# Designing a nanobody against a Nocardiopsis acyl carrier protein

The target is an acyl carrier protein from Nocardiopsis, possibly one domain of a longer chain. Proteins of this family hold growing acyl chains during biosynthesis.

Target sequence: MSATQDLFFDIFSTVAGVPLEELATDATLDSLDVDSLLLIELTVAVQKRTGVVIEETDMVPEATLGEIVALLDKQLQEA

The site of interest spans helices near both ends of the chain, along with a middle helix and the loop that follows it. The binder is a 121-residue nanobody with three variable loops, CDR1 to CDR3.

Starting nanobody: QVQLVESGGGLVQAGGSLRLSCAASGFTIRNLAAHWYRQAPGKEREWVAAIEGDDDSTHYADSVKGRFTISRDNAKNTVYLQMNSLKPEDTAVYYCNVRDVLGLGTVEKYWGQGTQVTVSS

Predicted structure:
Amino acid sequence: MSATQDLFFDIFSTVAGVPLEELATDATLDSLDVDSLLLIELTVAVQKRTGVVIEETDMVPEATLGEIVALLDKQLQEA
Amino acid sequence: QVQLVESGGGLVQAGGSLRLSCAASGFTIRNLAAHWYRQAPGKEREWVAAIEGDDDSTHYADSVKGRFTISRDNAKNTVYLQMNSLKPEDTAVYYCNVRDVLGLGTVEKYWGQGTQVTVSS
């Protein structure tokens, strides 16, 4: 698996309290019951741990974890 | 004055090892996300490794996993990249990147000048 996926899934699992084995790239934020407060916590955690700024507007309920990983990966590559 | 200075590059035989250093001055690297990148001639810069700003967890590109180790020494305000089992394809200029979180949605990115690593067969 990509290093970016490992990084994001670890952050998500920690922040949301969802076991790593329940996370899949095709899961949507909505299917994992992510609300607006959790989105803020995820955004803050990603920024603190990676130095990548993700807009809350990119984290819509229908976004999959795999799509967010791809956004992170692009941001890390663009530096 | 804020500065990152990489050092430790050089010429090494395949299978050898090097340790790169990235010394920060003018700011403290404690709890900041740090990354190593590399750029080979004629190629785009590629991400190599990260050490997280929260708990120092480490992550690696597949091409270096198991061979490279990123670490941090807060007392020396320095990030390291230990490179073992070097291959000719690891030849590149290596850049240190540190990201300072100034506020939600605001991150300052600092870059070093780069250090050349050349791996001969």

Every structure and outcome here is computed, and none of these nanobodies has been made or assayed. Numbering is sequential along each chain, not by an antibody scheme. Each step mutates the best design so far, initially the starting nanobody, which has no reliable placement on the target.

## Step 1: K109R

K109R in CDR3 is predicted to be deleterious. Arginine keeps the positive charge and offers more hydrogen-bond donors, but the nanobody still has no dependable position.

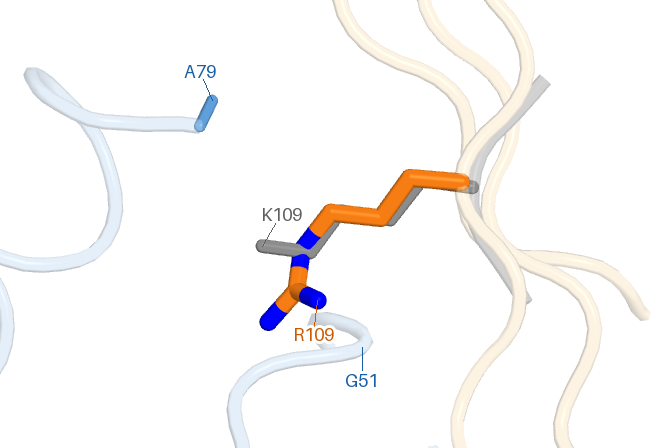
K109R near target Gly51 and Ala79, with the old side chain gray, the new one orange and target residues blue. In every panel, a dashed line is a polar contact in that particular model; some don't hold up in repeat predictions, and the text doesn't count them.

## Step 2: A33T

The calculation disfavors A33T in CDR1. Threonine adds a hydroxyl and a methyl group, yet neither residue can be assigned a trustworthy target partner.

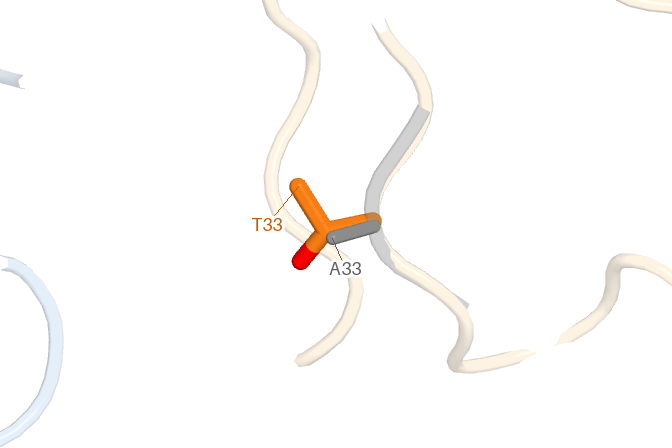
A33T, with the old binder laid onto the new pose and no target residue close enough to draw.

## Step 3: V107Y

V107Y is expected to hurt. A large aromatic ring replaces a small branched side chain in CDR3, and the placement remains uncertain.

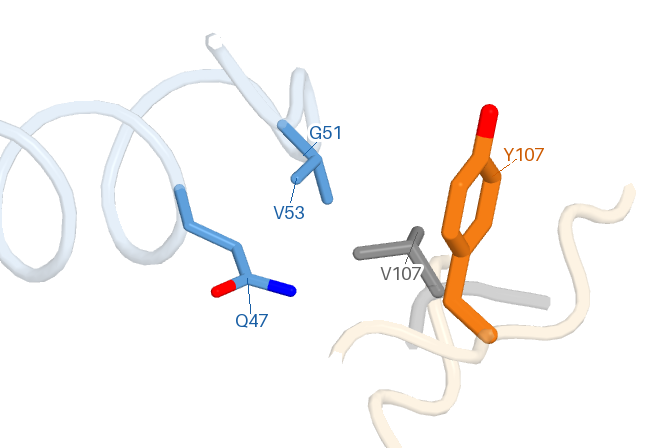
V107Y near target Gln47, Gly51 and Val53.

## Step 4: R99V and K109R

With R99V and K109R together, predicted affinity is lower. CDR3 trades a long, charged side chain at 99 for a compact hydrophobic one, but no clear interface emerges.

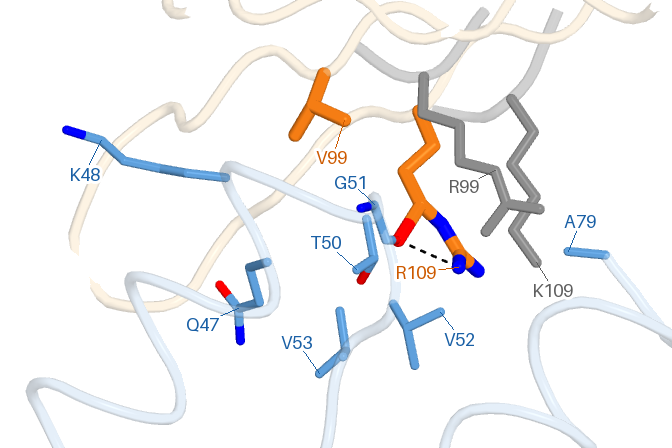
R99V and K109R beside target residues including Thr50, Gly51 and Ala79.

## Step 5: A33Y

A33Y is predicted to be deleterious. Tyrosine gives CDR1 far more surface than threonine does, and it too leaves the complex unresolved.

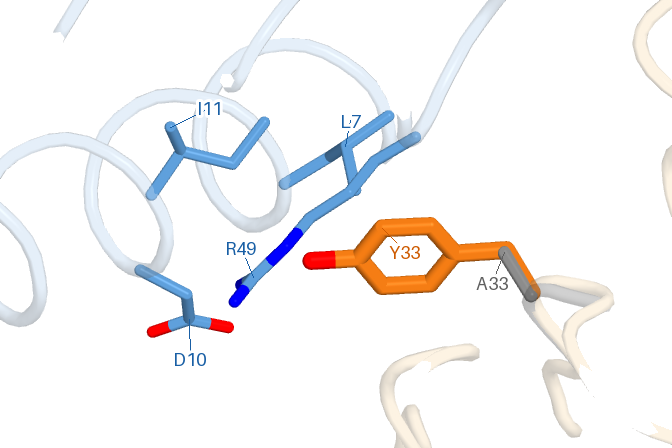
A33Y near target Leu7, Asp10, Ile11 and Arg49, with the old binder laid onto the new pose.

## Step 6: H35L and V107H

H35L with V107H is disfavored by the calculation. CDR1 loses a polar ring and CDR3 gains one, with no credible contacts to explain the result.

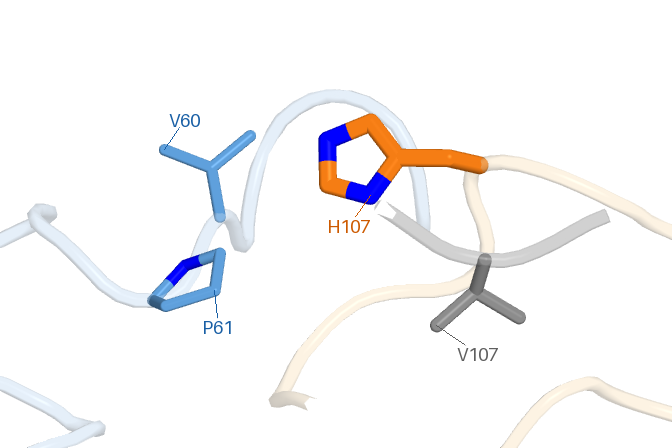
V107H near target Val60 and Pro61, with the old binder laid onto the new pose.

## Step 7: R99H and V107T

R99H and V107T are jointly expected to hurt. Position 99 becomes shorter and mostly uncharged while 107 becomes polar, and the nanobody's orientation stays in doubt.

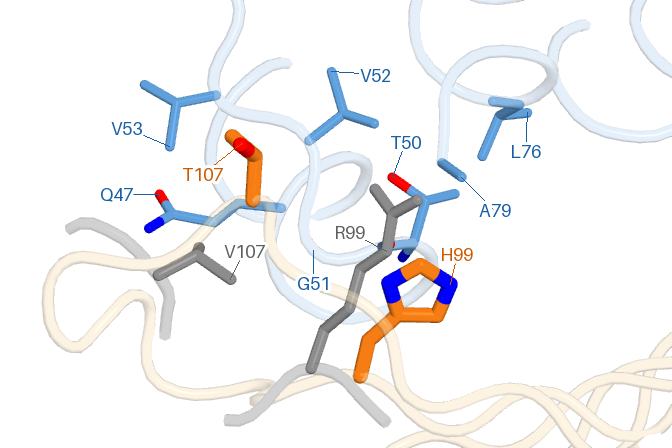
R99H and V107T near target residues including Gln47, Thr50, Gly51 and Val53.

## Step 8: R99Q and V107L

For R99Q with V107L, predicted affinity is lower. A neutral amide and a longer hydrophobic side chain in CDR3 do not settle the binding geometry.

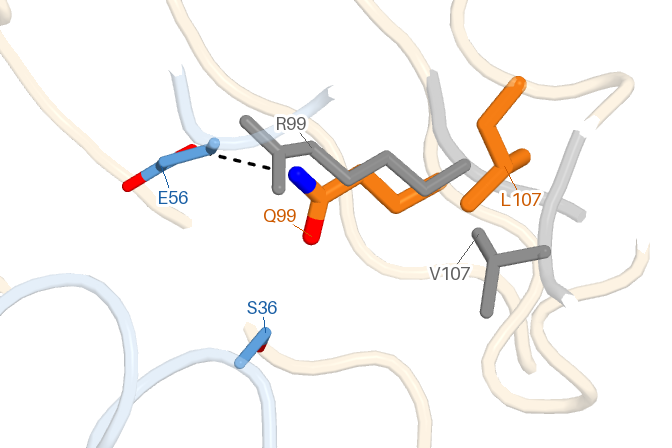
R99Q and V107L near target Ser36 and Glu56, with the old binder laid onto the new pose.

## Step 9: H59M and R99L

The calculation disfavors H59M combined with R99L. These make CDR2 and CDR3 more hydrophobic, but give no well-defined complex.

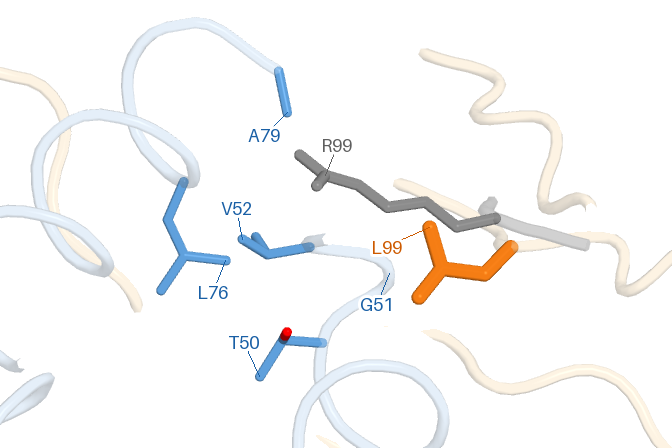
R99L near target Thr50, Gly51, Val52, Leu76 and Ala79.

## Step 10: G53Y and K109L

G53Y with K109L is predicted to be deleterious. CDR2 gives up a flexible glycine and CDR3 a positive charge, again without interpretable contacts. The starting nanobody remains the best design so far.

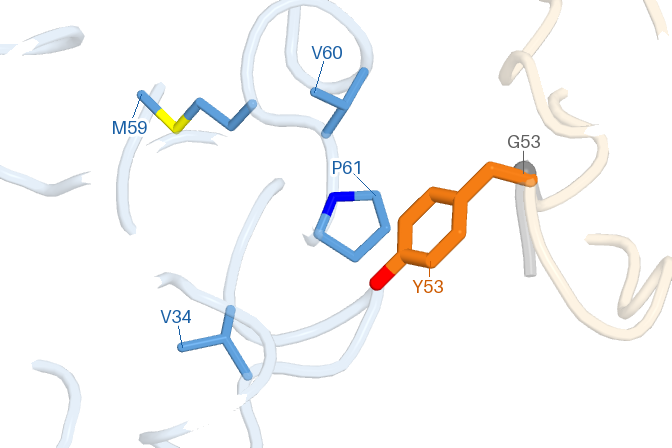
G53Y near target Val34, Met59, Val60 and Pro61, with the old binder laid onto the new pose.

## Step 11: E52F, R99V and K109R

The combination of E52F, R99V and K109R is predicted to be beneficial. A defined interface now appears. In CDR2, Phe52 lies against target Leu7, Ile11 and Arg49. In CDR3, Val99 rests against target Thr50 and Gly51, while Arg109 contacts Gly51 and hydrogen-bonds to the backbone of target Gln75 and Glu78.

Step 4 differs only in keeping Glu52, so E52F makes the difference in this background. Plausibly, an aromatic ring covers the hydrophobic patch and the aliphatic stem of Arg49, where a carboxylate would be costly to bury. E52F is never tried alone, so it may need its partners. All three mutations are carried forward.

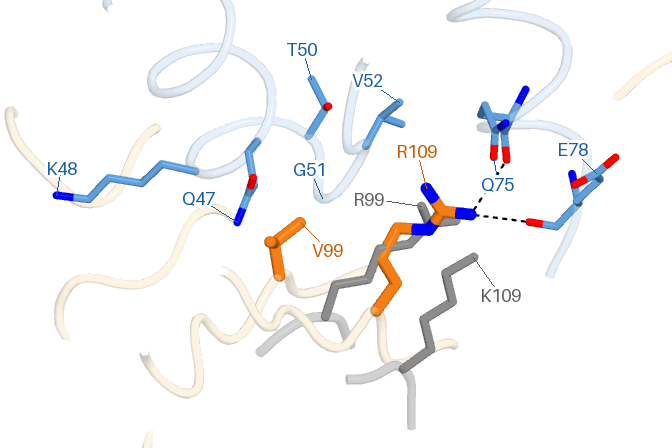
R99V and K109R with target residues including Thr50, Gly51, Gln75 and Glu78.

## Step 12: F52V, D55P and R109Y

Predicted affinity is much lower with F52V, D55P and R109Y. The nanobody can no longer be placed reliably. Valine may be too short to cover the patch under Phe52, and tyrosine may not reproduce the hydrogen bonds from Arg109 to the target backbone. Binder Asp55 only grazes target Arg49, but proline could reshape CDR2. These effects cannot be separated.

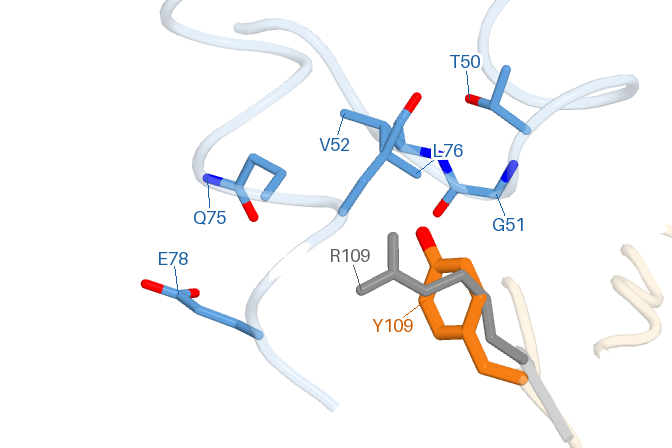
R109Y near target Gly51, Gln75 and Glu78, with the variant laid onto the earlier design's pose.

## Step 13: A33T

This time the calculation favors A33T. Binder Ala33 already touches target Arg49, and threonine preserves that contact while adding a hydrogen bond to the backbone of target Lys48.

The same mutation is disfavored in step 2. A reasonable inference is that the hydroxyl pays off only once other residues hold CDR1 beside its partner. Thr33 joins the best design so far.

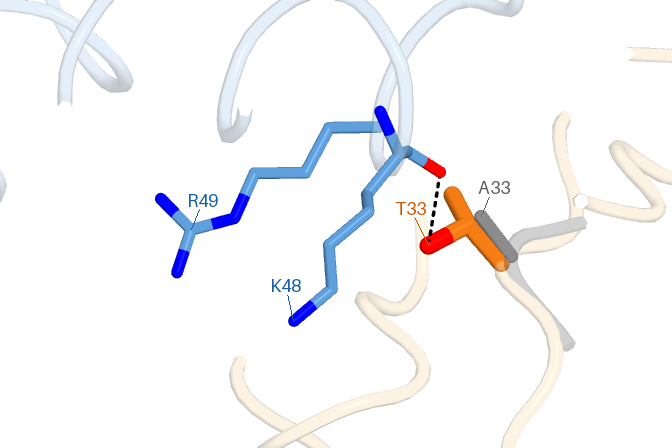
A33T beside target Lys48 and Arg49.

## Step 14: F52L and R109Y

F52L with R109Y is expected to hurt badly. The defined interface dissolves, including the contacts of binder Phe52 with target Leu7, Ile11 and Arg49, and of binder Arg109 with target Gly51 and Gln75. Leucine is hydrophobic but lacks a broad, flat face. That could matter, although R109Y, shared with step 12, might account for both results.

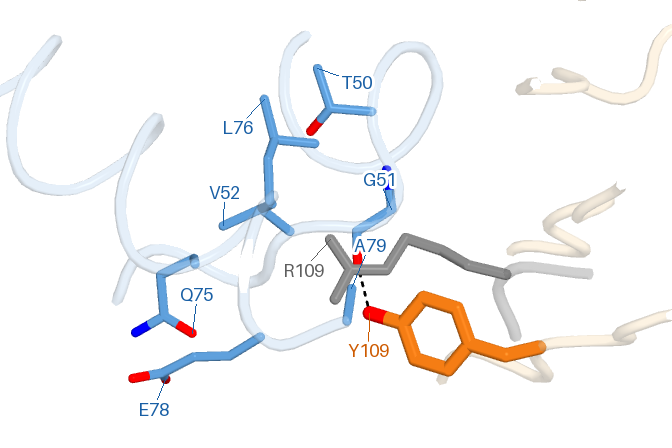
R109Y near target residues including Gly51, Gln75 and Leu76.

## Step 15: G105E and R109H

G105E and R109H, both in CDR3, are strongly disfavored by the calculation. Binder Gly105 makes a backbone hydrogen bond to target Gln47. Glu105 loses it, leans against target Val53 and brings its charge close to target Glu55, which probably repels it. The shorter His109 stays against target Gly51 and hydrogen-bonds to its backbone, but no longer reaches Gln75.

Elsewhere, binder Asp55 gains a salt bridge with target Arg49, and binder Val101 meets target Gln47. Binder His35 leaves target Leu7, and binder Glu44 moves away from both target Gln77 and the like-charged Asp73. Either mutation could drive the decline.

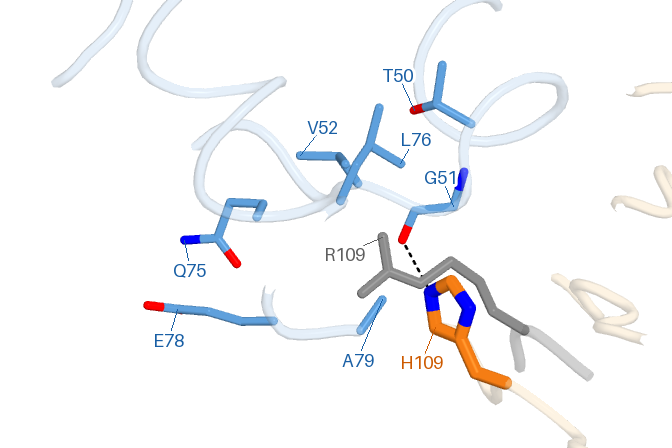
R109H near target residues including Gly51, Gln75 and Leu76.

## Step 16: D54N, L104Y and R109Y

D54N, L104Y and R109Y together are predicted to be highly deleterious. The placement becomes uncertain again. Asp54 in CDR2 forms salt bridges with target Lys48 and Arg49, which neutral asparagine cannot do. Leu104 in CDR3 has no consistent partner, so the role of its replacement is unclear. Arg109, with its bond to the target's Gln75 backbone, is also lost, this time with Phe52 intact.

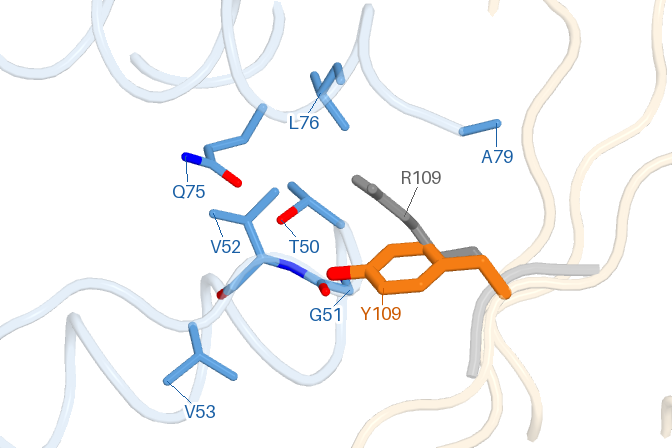
R109Y near target Gly51, Gln75 and Leu76, with the variant laid onto the earlier design's pose.

## Step 17: H59S and L104I

With H59S and L104I, predicted affinity is higher. His59 in CDR2 both presses against target Asp10 and hydrogen-bonds to it, and serine keeps the hydrogen bond with less bulk. Binder Ile104 brushes target Gln47, where leucine has no lasting contact.

Binder Asp55 also gains a salt bridge with target Arg49, while Phe52 loses touch with target Ile11. A small shift of CDR2 may be responsible, but neither mutation can be credited alone. Both are kept.

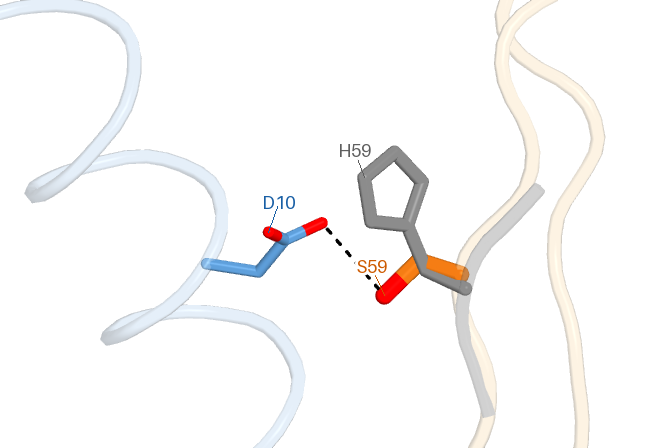
H59S beside target Asp10.

## What the target wants from a binder

The best design overall carries A33T, E52F, H59S, R99V, L104I and K109R. Its predicted affinity is much higher than the starting nanobody's, and its modelled interface is moderately certain.

Final nanobody: QVQLVESGGGLVQAGGSLRLSCAASGFTIRNLTAHWYRQAPGKEREWVAAIFGDDDSTSYADSVKGRFTISRDNAKNTVYLQMNSLKPEDTAVYYCNVVDVLGIGTVERYWGQGTQVTVSS

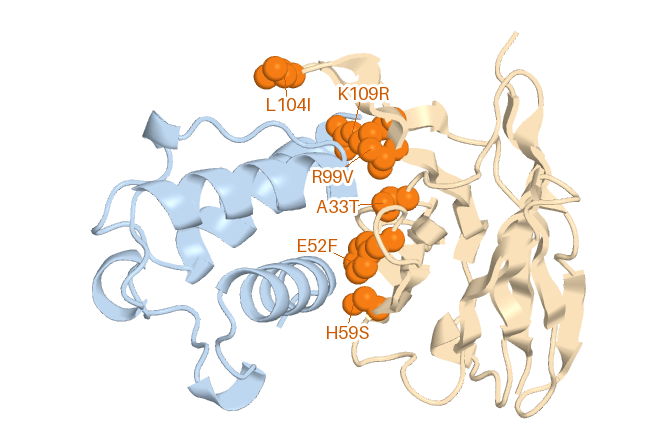
The final complex, with the target pale blue, the binder pale orange and the side chains that differ from the start as orange spheres.

Around target Leu7 and Arg49, the predictions favor an aromatic ring at binder position 52, with acidic side chains at 54 and 55 to pair with Arg49. Small hydroxyl-bearing residues suit position 33, against the target's Lys48 backbone, and position 59, against target Asp10. Binder His35 contacts Leu7 and hydrogen-bonds to the Arg49 backbone.

In CDR3, the favored design uses compact valines at 99, 101 and 107 against the target surface from Gln47 to Gly51. It has a long hydrogen-bond donor, arginine, at 109 to reach the Gln75 backbone. The unmutated framework contributes too: Trp47 covers target Ala3, Asp6 and Leu7, and Arg45 hydrogen-bonds to the backbone of target Leu76 and Gln77.

The predictions argue against shrinking Phe52, neutralizing Asp54, replacing Arg109 with tyrosine or histidine, and placing an acid at 105 near target Glu55. Each of these warnings comes from combined mutations, so the individual costs remain uncertain.